# Mutating a nanobody against an HPr domain-containing protein

Target, an HPr domain-containing protein from Lachnospiraceae (possibly one domain of it): MNNIFKIKLNSVNNAALFVKKCGEFEEDIDYIHGRYVIDAKSIMGIMSTDLGESAKVEIHTDNIETITKFKEEISLWMEDK

Starting nanobody, numbered sequentially along the chain: EVQLVESGGGLVQPGRSLTLSCAASGFTGSVLFTGWYRQAPGKQRELVAAILGGKIFYADSVKGRFTISRDNAKNSIYLQMNSLRPEDTALYYCARAGYEGSGSETLYWGQGTQVTVSS

Every structure and every change in binding here is a prediction, not a measurement.

## CDR1 and the target's Val12, Asn13 and Met47

Design 1. Is F33P predicted to hurt or help binding?

Result: It hurts. The binder's Phe33 lies against the target's Val12 and Met47, whereas the proline variant has no reliable pose. Proline removes the aromatic ring and constrains the backbone, and either could matter. Phe33 stays.

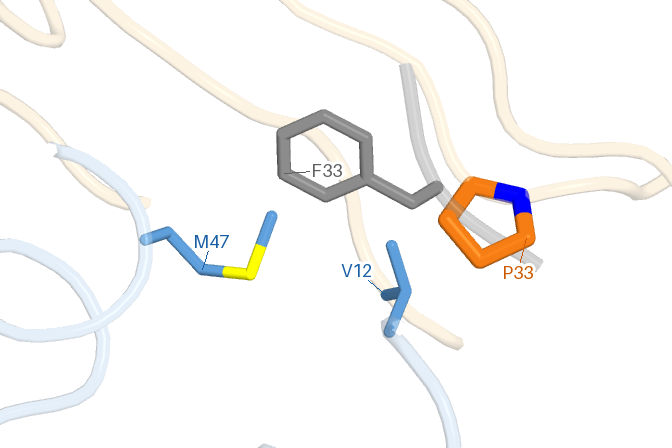
F33P overlaid on the parent's pose, with the old side chain gray, the new one orange and the target's Val12 and Met47 blue. In every panel, a dashed line is a polar contact in that particular model; the text goes by what most predictions agree on, which may be fewer bonds.

Design 2. Is the variant with L32N and F33V expected to bind more tightly or more loosely than the parent sequence?

Result: More loosely. The binder's Leu32 rests on the target's Val12 and Asn13. With polar asparagine there and a smaller valine next door, the binder cannot be placed with confidence. Lost hydrophobic surface is a plausible cause, and neither mutation is kept.

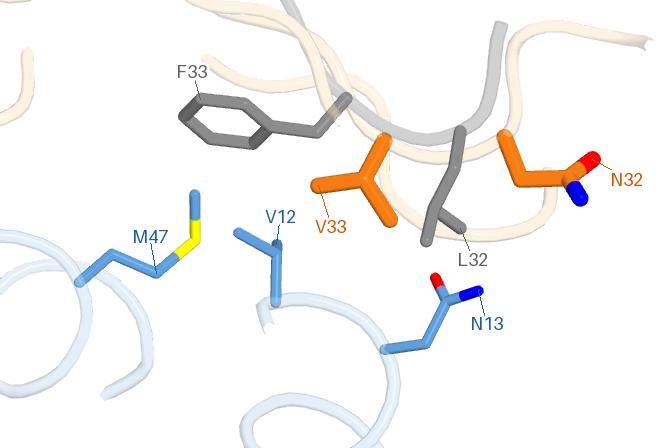
L32N and F33V with the target's Val12, Asn13 and Met47.

Design 3. Is F33W tolerated without loss of predicted affinity?

Result: No, predicted affinity falls. Tryptophan is also aromatic, yet phenylalanine's fit against the target's Val12 and Met47 gives way to an uncertain pose. The larger ring may be too bulky, and Phe33 remains.

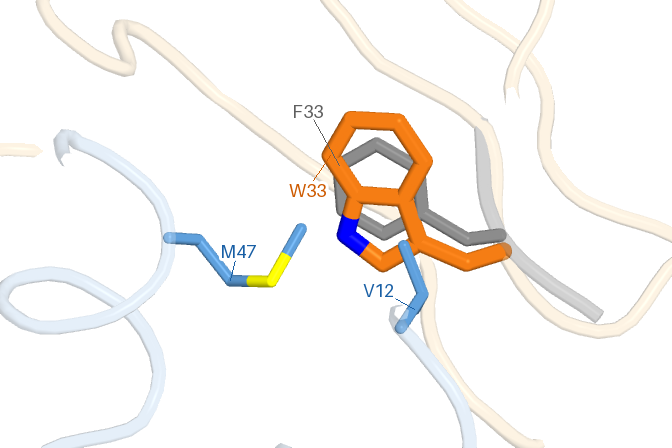
F33W beside the target's Val12 and Met47.

Design 4. Do L32F, F33V and Y99Q together hurt or help modelled binding?

Result: They hurt, and are dropped. Two CDR1 residues covering the target's Val12 change along with Tyr99 of CDR3, which only grazes the target's Asn13. No dependable pose emerges. F33V also appears in design 2, but neither design isolates it.

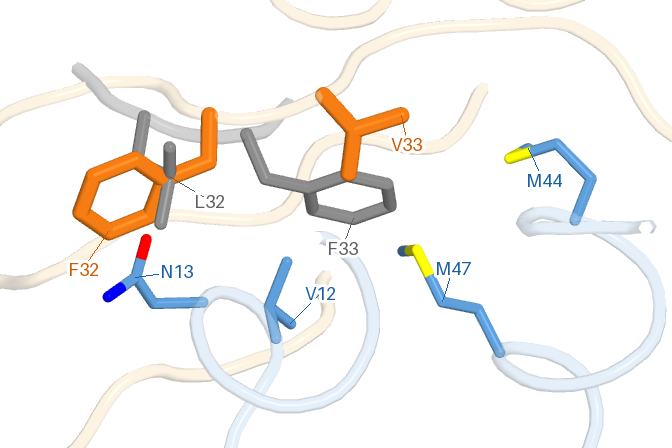
L32F and F33V with the target's Val12, Asn13, Met44 and Met47.

Design 5. Is the L32Y variant predicted to bind more tightly or more loosely than the parent sequence?

Result: More tightly. Tyr32 keeps leucine's contacts with the target's Val12 and Asn13, and the binder's Glu105 gains packing against that valine. A broad ring with a polar tip may suit this partly hydrophobic, partly polar patch. L32Y joins the parent sequence.

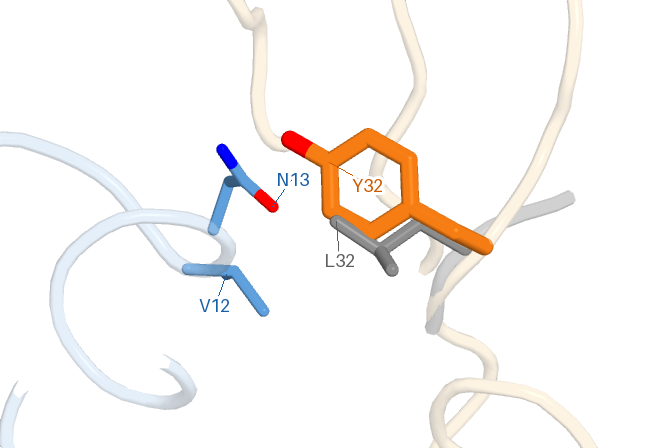
L32Y against the target's Val12 and Asn13.

## CDR2 and the target's Ile43 and Met44

Design 6. Are L52F and F57L tolerated without loss of computed affinity?

Result: No, computed affinity is lost. The binder's Leu52 and Phe57 both contact the target's Ile43, and neither replacement does. Phe52 lies instead against the target's Val12 and Ala16, while Leu57 retains only the contact with its Met44. Both positions stay hydrophobic, so shape seems to matter. The pair is discarded.

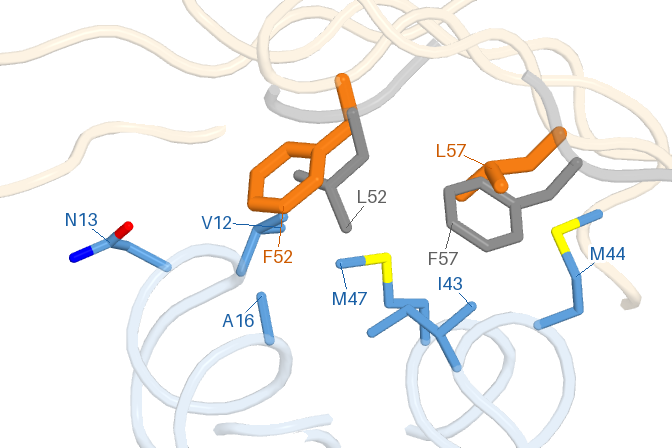
L52F and F57L among target residues including Val12, Ala16, Ile43 and Met44.

## The three loops and the target's helices

Design 7. Is Y32Q expected to hurt or help binding?

Result: It hurts badly. Tyrosine covers the target's Val12 and Asn13, but the glutamine variant finds no convincing pose. Glutamine can also form hydrogen bonds, which suggests that polarity cannot replace a hydrophobic packing surface here. Tyr32 stays.

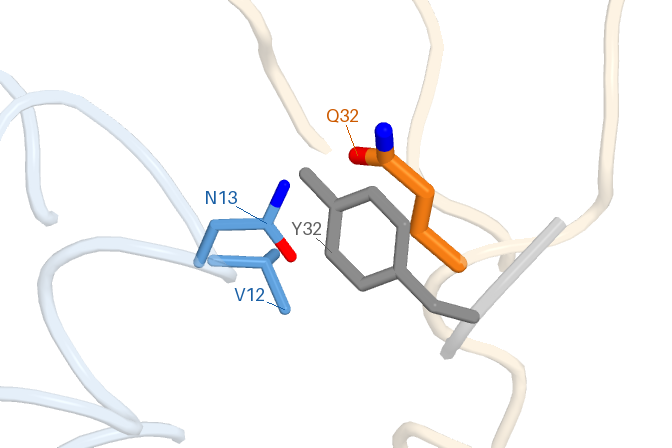
Y32Q near the target's Val12 and Asn13.

Design 8. With Y32G and E105R, is modelled binding tighter or looser than for the parent sequence?

Result: Far looser. Glu105 in CDR3 nestles against the target's Ser11 and Val12 and hydrogen-bonds to the backbone of its Val12 and Asn13. Arginine reverses that side chain's charge, while glycine strips away the Tyr32 ring. Either might explain the variant's doubtful pose, and both are dropped.

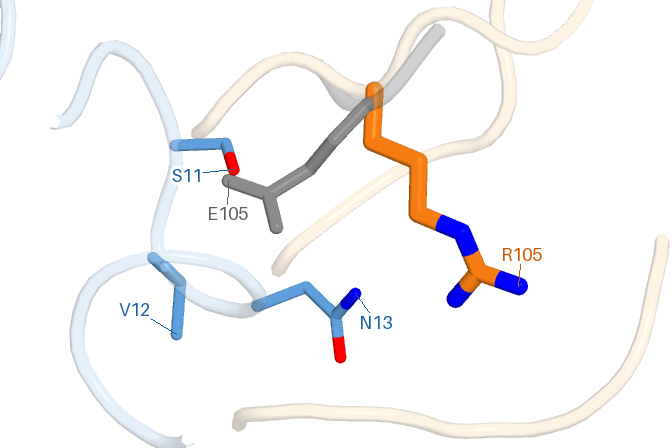
E105R overlaid on the parent's pose, with the target's Ser11, Val12 and Asn13.

Design 9. Can the binder take G53F and Y99F without losing predicted affinity?

Result: Yes, and predicted affinity even improves. In the parent sequence, neither position touches the target consistently. Now Phe53 in CDR2 brushes the target's Asn13 and Ala16, and Phe99 in CDR3 settles against the same asparagine. The extra packing may account for the gain, though the two contributions cannot be separated. Both mutations carry forward.

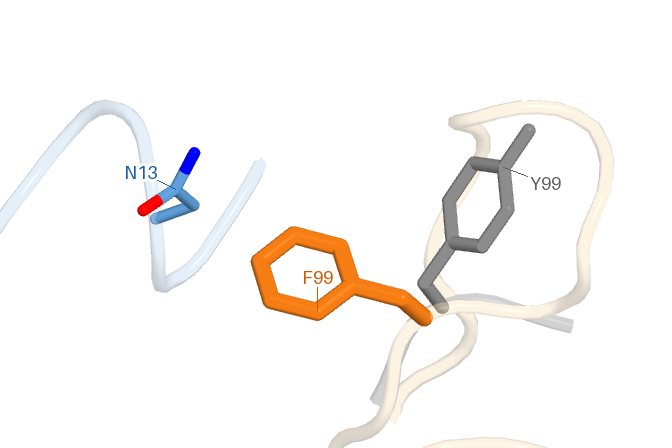
Y99F next to the target's Asn13.

Design 10. Do K55T and F57N hurt or help computed binding?

Result: Neither. Binder position 55 makes no lasting contact as lysine or threonine. Asn57 gives up phenylalanine's contact with the target's Ile43 but still meets its Met44, so that ring appears dispensable. The parent sequence is unchanged.

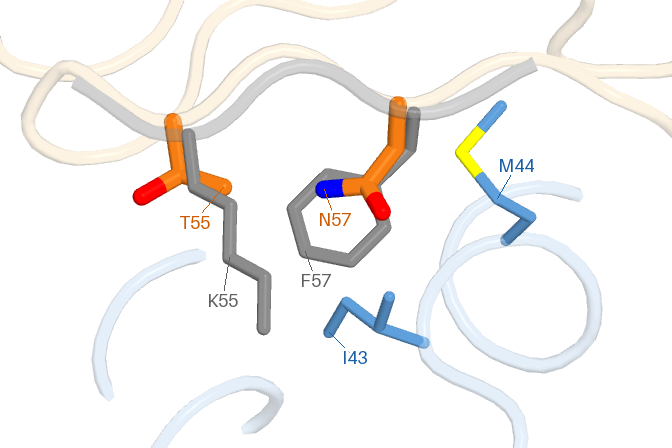
K55T and F57N with the target's Ile43 and Met44.

Design 11. Is the variant with Y32W and Y58R predicted to bind more tightly or more loosely than the parent sequence?

Result: Much more loosely. In this parent, Tyr32 adds a hydrogen bond to the backbone of the target's Asn13 to its usual packing, and Tyr58 in CDR2 skims the target's Met44. The variant has no trustworthy pose. Tryptophan's bulk or arginine's charge could be responsible, and neither is retained.

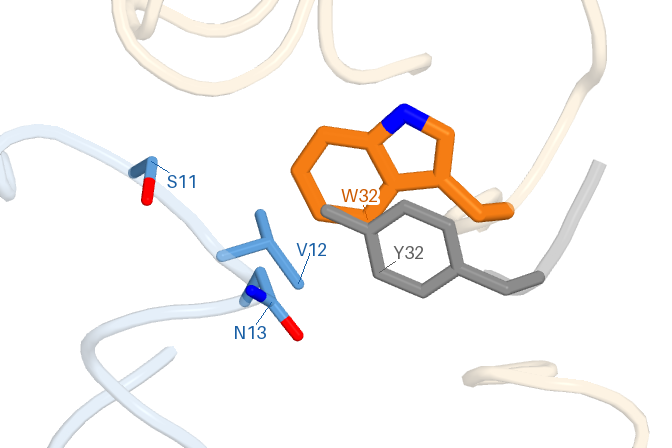
Y32W beside the target's Ser11, Val12 and Asn13.

Design 12. Are T34M, F57N and F99Y tolerated without loss of modelled affinity?

Result: Yes, and modelled affinity rises. Restoring Tyr99 trades packing against the target's Asn13 for a hydrogen bond to it. Asn57 again touches the target's Met44 but not its Ile43, and position 34 in CDR1 makes no stable contact before or after. Elsewhere, the binder's Phe53 now rests on the target's Ala16, while its Tyr32 loses the backbone hydrogen bond. The loops may be settling into a better fit, but no single mutation can be credited. All three enter the parent sequence.

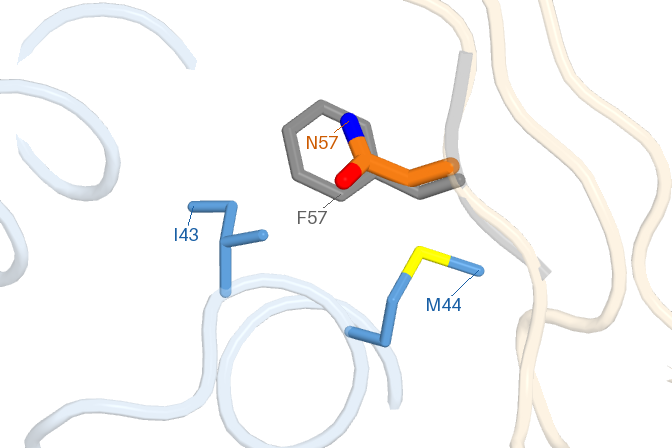
F57N near the target's Ile43 and Met44.

## CDR3 and the target's Ser11 to Asn13

Design 13. Is E105Q predicted to hurt or help binding?

Result: It hurts greatly. Gln105 keeps neither glutamate's packing against the target's Ser11 and Val12 nor its backbone hydrogen bonds. The binder's Tyr99 also loses its bond to the target's Asn13. The target passes from loop to helix here, and the exposed backbone NH groups at a helix's start often favor a carboxylate. That may be why a neutral amide of similar size falls short. Glu105 stays.

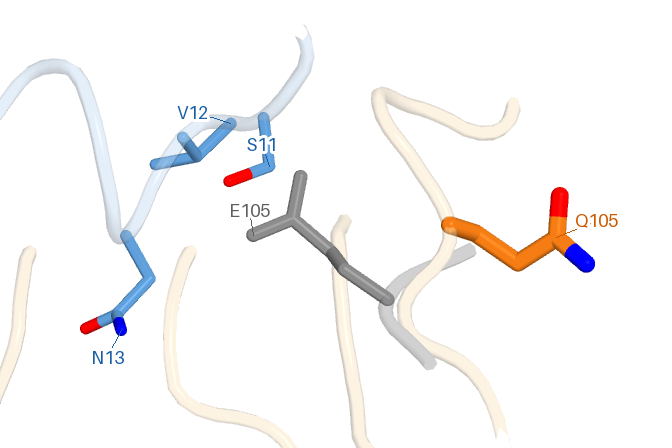
E105Q with the target's Ser11, Val12 and Asn13.

Design 14. With Y32H, F53Y and E105D, is binding expected to be tighter or looser than for the parent sequence?

Result: Looser. Asp105 preserves glutamate's contacts, consistent with a preference for a carboxylate. However, His32 only just reaches the target's Val12 and Asn13. Tyr53 exchanges packing against the target's Ala16 for a hydrogen bond to its Asn13, while the binder's Tyr99 loses its own bond there. Reduced packing may explain the decline, and all three mutations are set aside.

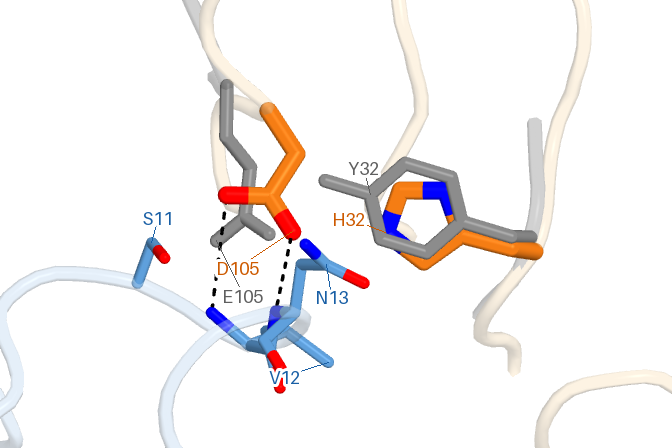
Y32H and E105D with the target's Ser11, Val12 and Asn13.

Design 15. Are F33P and E105D tolerated without loss of predicted affinity?

Result: No, predicted affinity drops sharply. The parent's Phe33 covers the target's Val12 and Met47, and its Glu105 holds the nearby target backbone, but the variant cannot be positioned reliably. Proline is the likelier cause, since it hurts alone in design 1, though the shorter aspartate may contribute. Neither is kept.

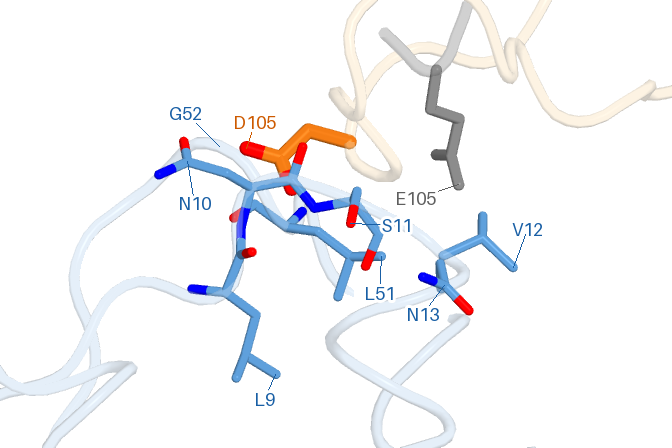
E105D overlaid on the parent's pose, with target residues including Ser11, Val12 and Asn13.

Design 16. Do Y58V, Y99Q and E105Y hurt or help modelled binding?

Result: They hurt severely. They replace the binder's light contact with the target's Met44 and both CDR3 hydrogen-bond partners of the target's Asn13, leaving the pose unresolved. Design 13 points to the lost carboxylate as a probable factor, but the other mutations may add to the damage. The parent sequence stands.

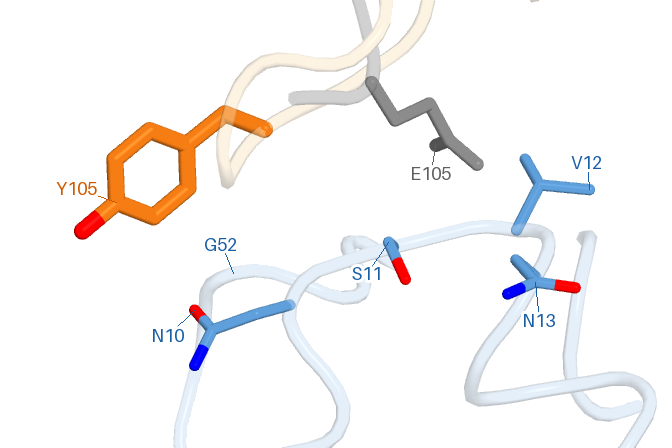
E105Y overlaid on the parent's pose, with target residues including Ser11, Val12 and Asn13.

## The whole interface

Design 12 is the best overall, differing from the start by L32Y, T34M, G53F and F57N. It is predicted to bind far better than the starting nanobody, with moderate confidence in the modelled interface.

Its sequence: EVQLVESGGGLVQPGRSLTLSCAASGFTGSVYFMGWYRQAPGKQRELVAAILFGKINYADSVKGRFTISRDNAKNSIYLQMNSLRPEDTALYYCARAGYEGSGSETLYWGQGTQVTVSS

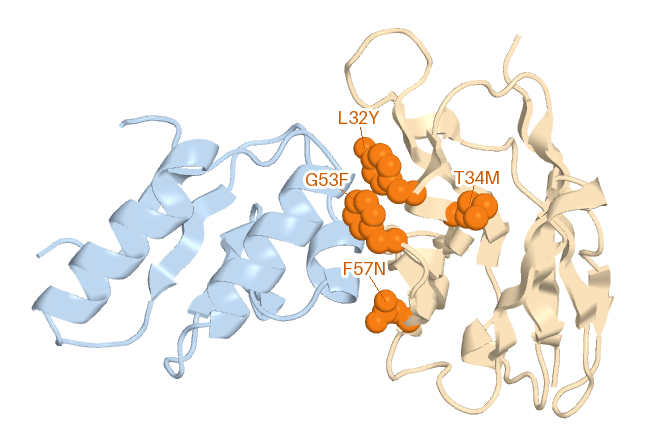
The final complex, with the target pale blue, the binder pale orange and side chains that differ from the start as orange spheres.

The predictions favor a binder that surrounds the target's Val12 and Asn13. In CDR1, tyrosine at 32 covers both, and phenylalanine at 33 bridges the target's Val12 and Met47. In CDR3, glutamate at 105 offers a carboxylate to the target backbone, and tyrosine at 99 hydrogen-bonds to the target's Asn13.

In CDR2, the favored design puts hydrophobic Leu52 and Phe53 against the target's Ile43 and Ala16 respectively, while asparagine suffices at 57. These choices, like Tyr99, rest on combined mutations. The binder's Ala97 and framework residues Tyr37, Gln44 and Leu47 also contact the target but remain untested.

Above all, the predictions argue against removing the carboxylate at binder position 105, replacing the ring at 32 with a flexible polar side chain such as glutamine, or putting proline or tryptophan at 33.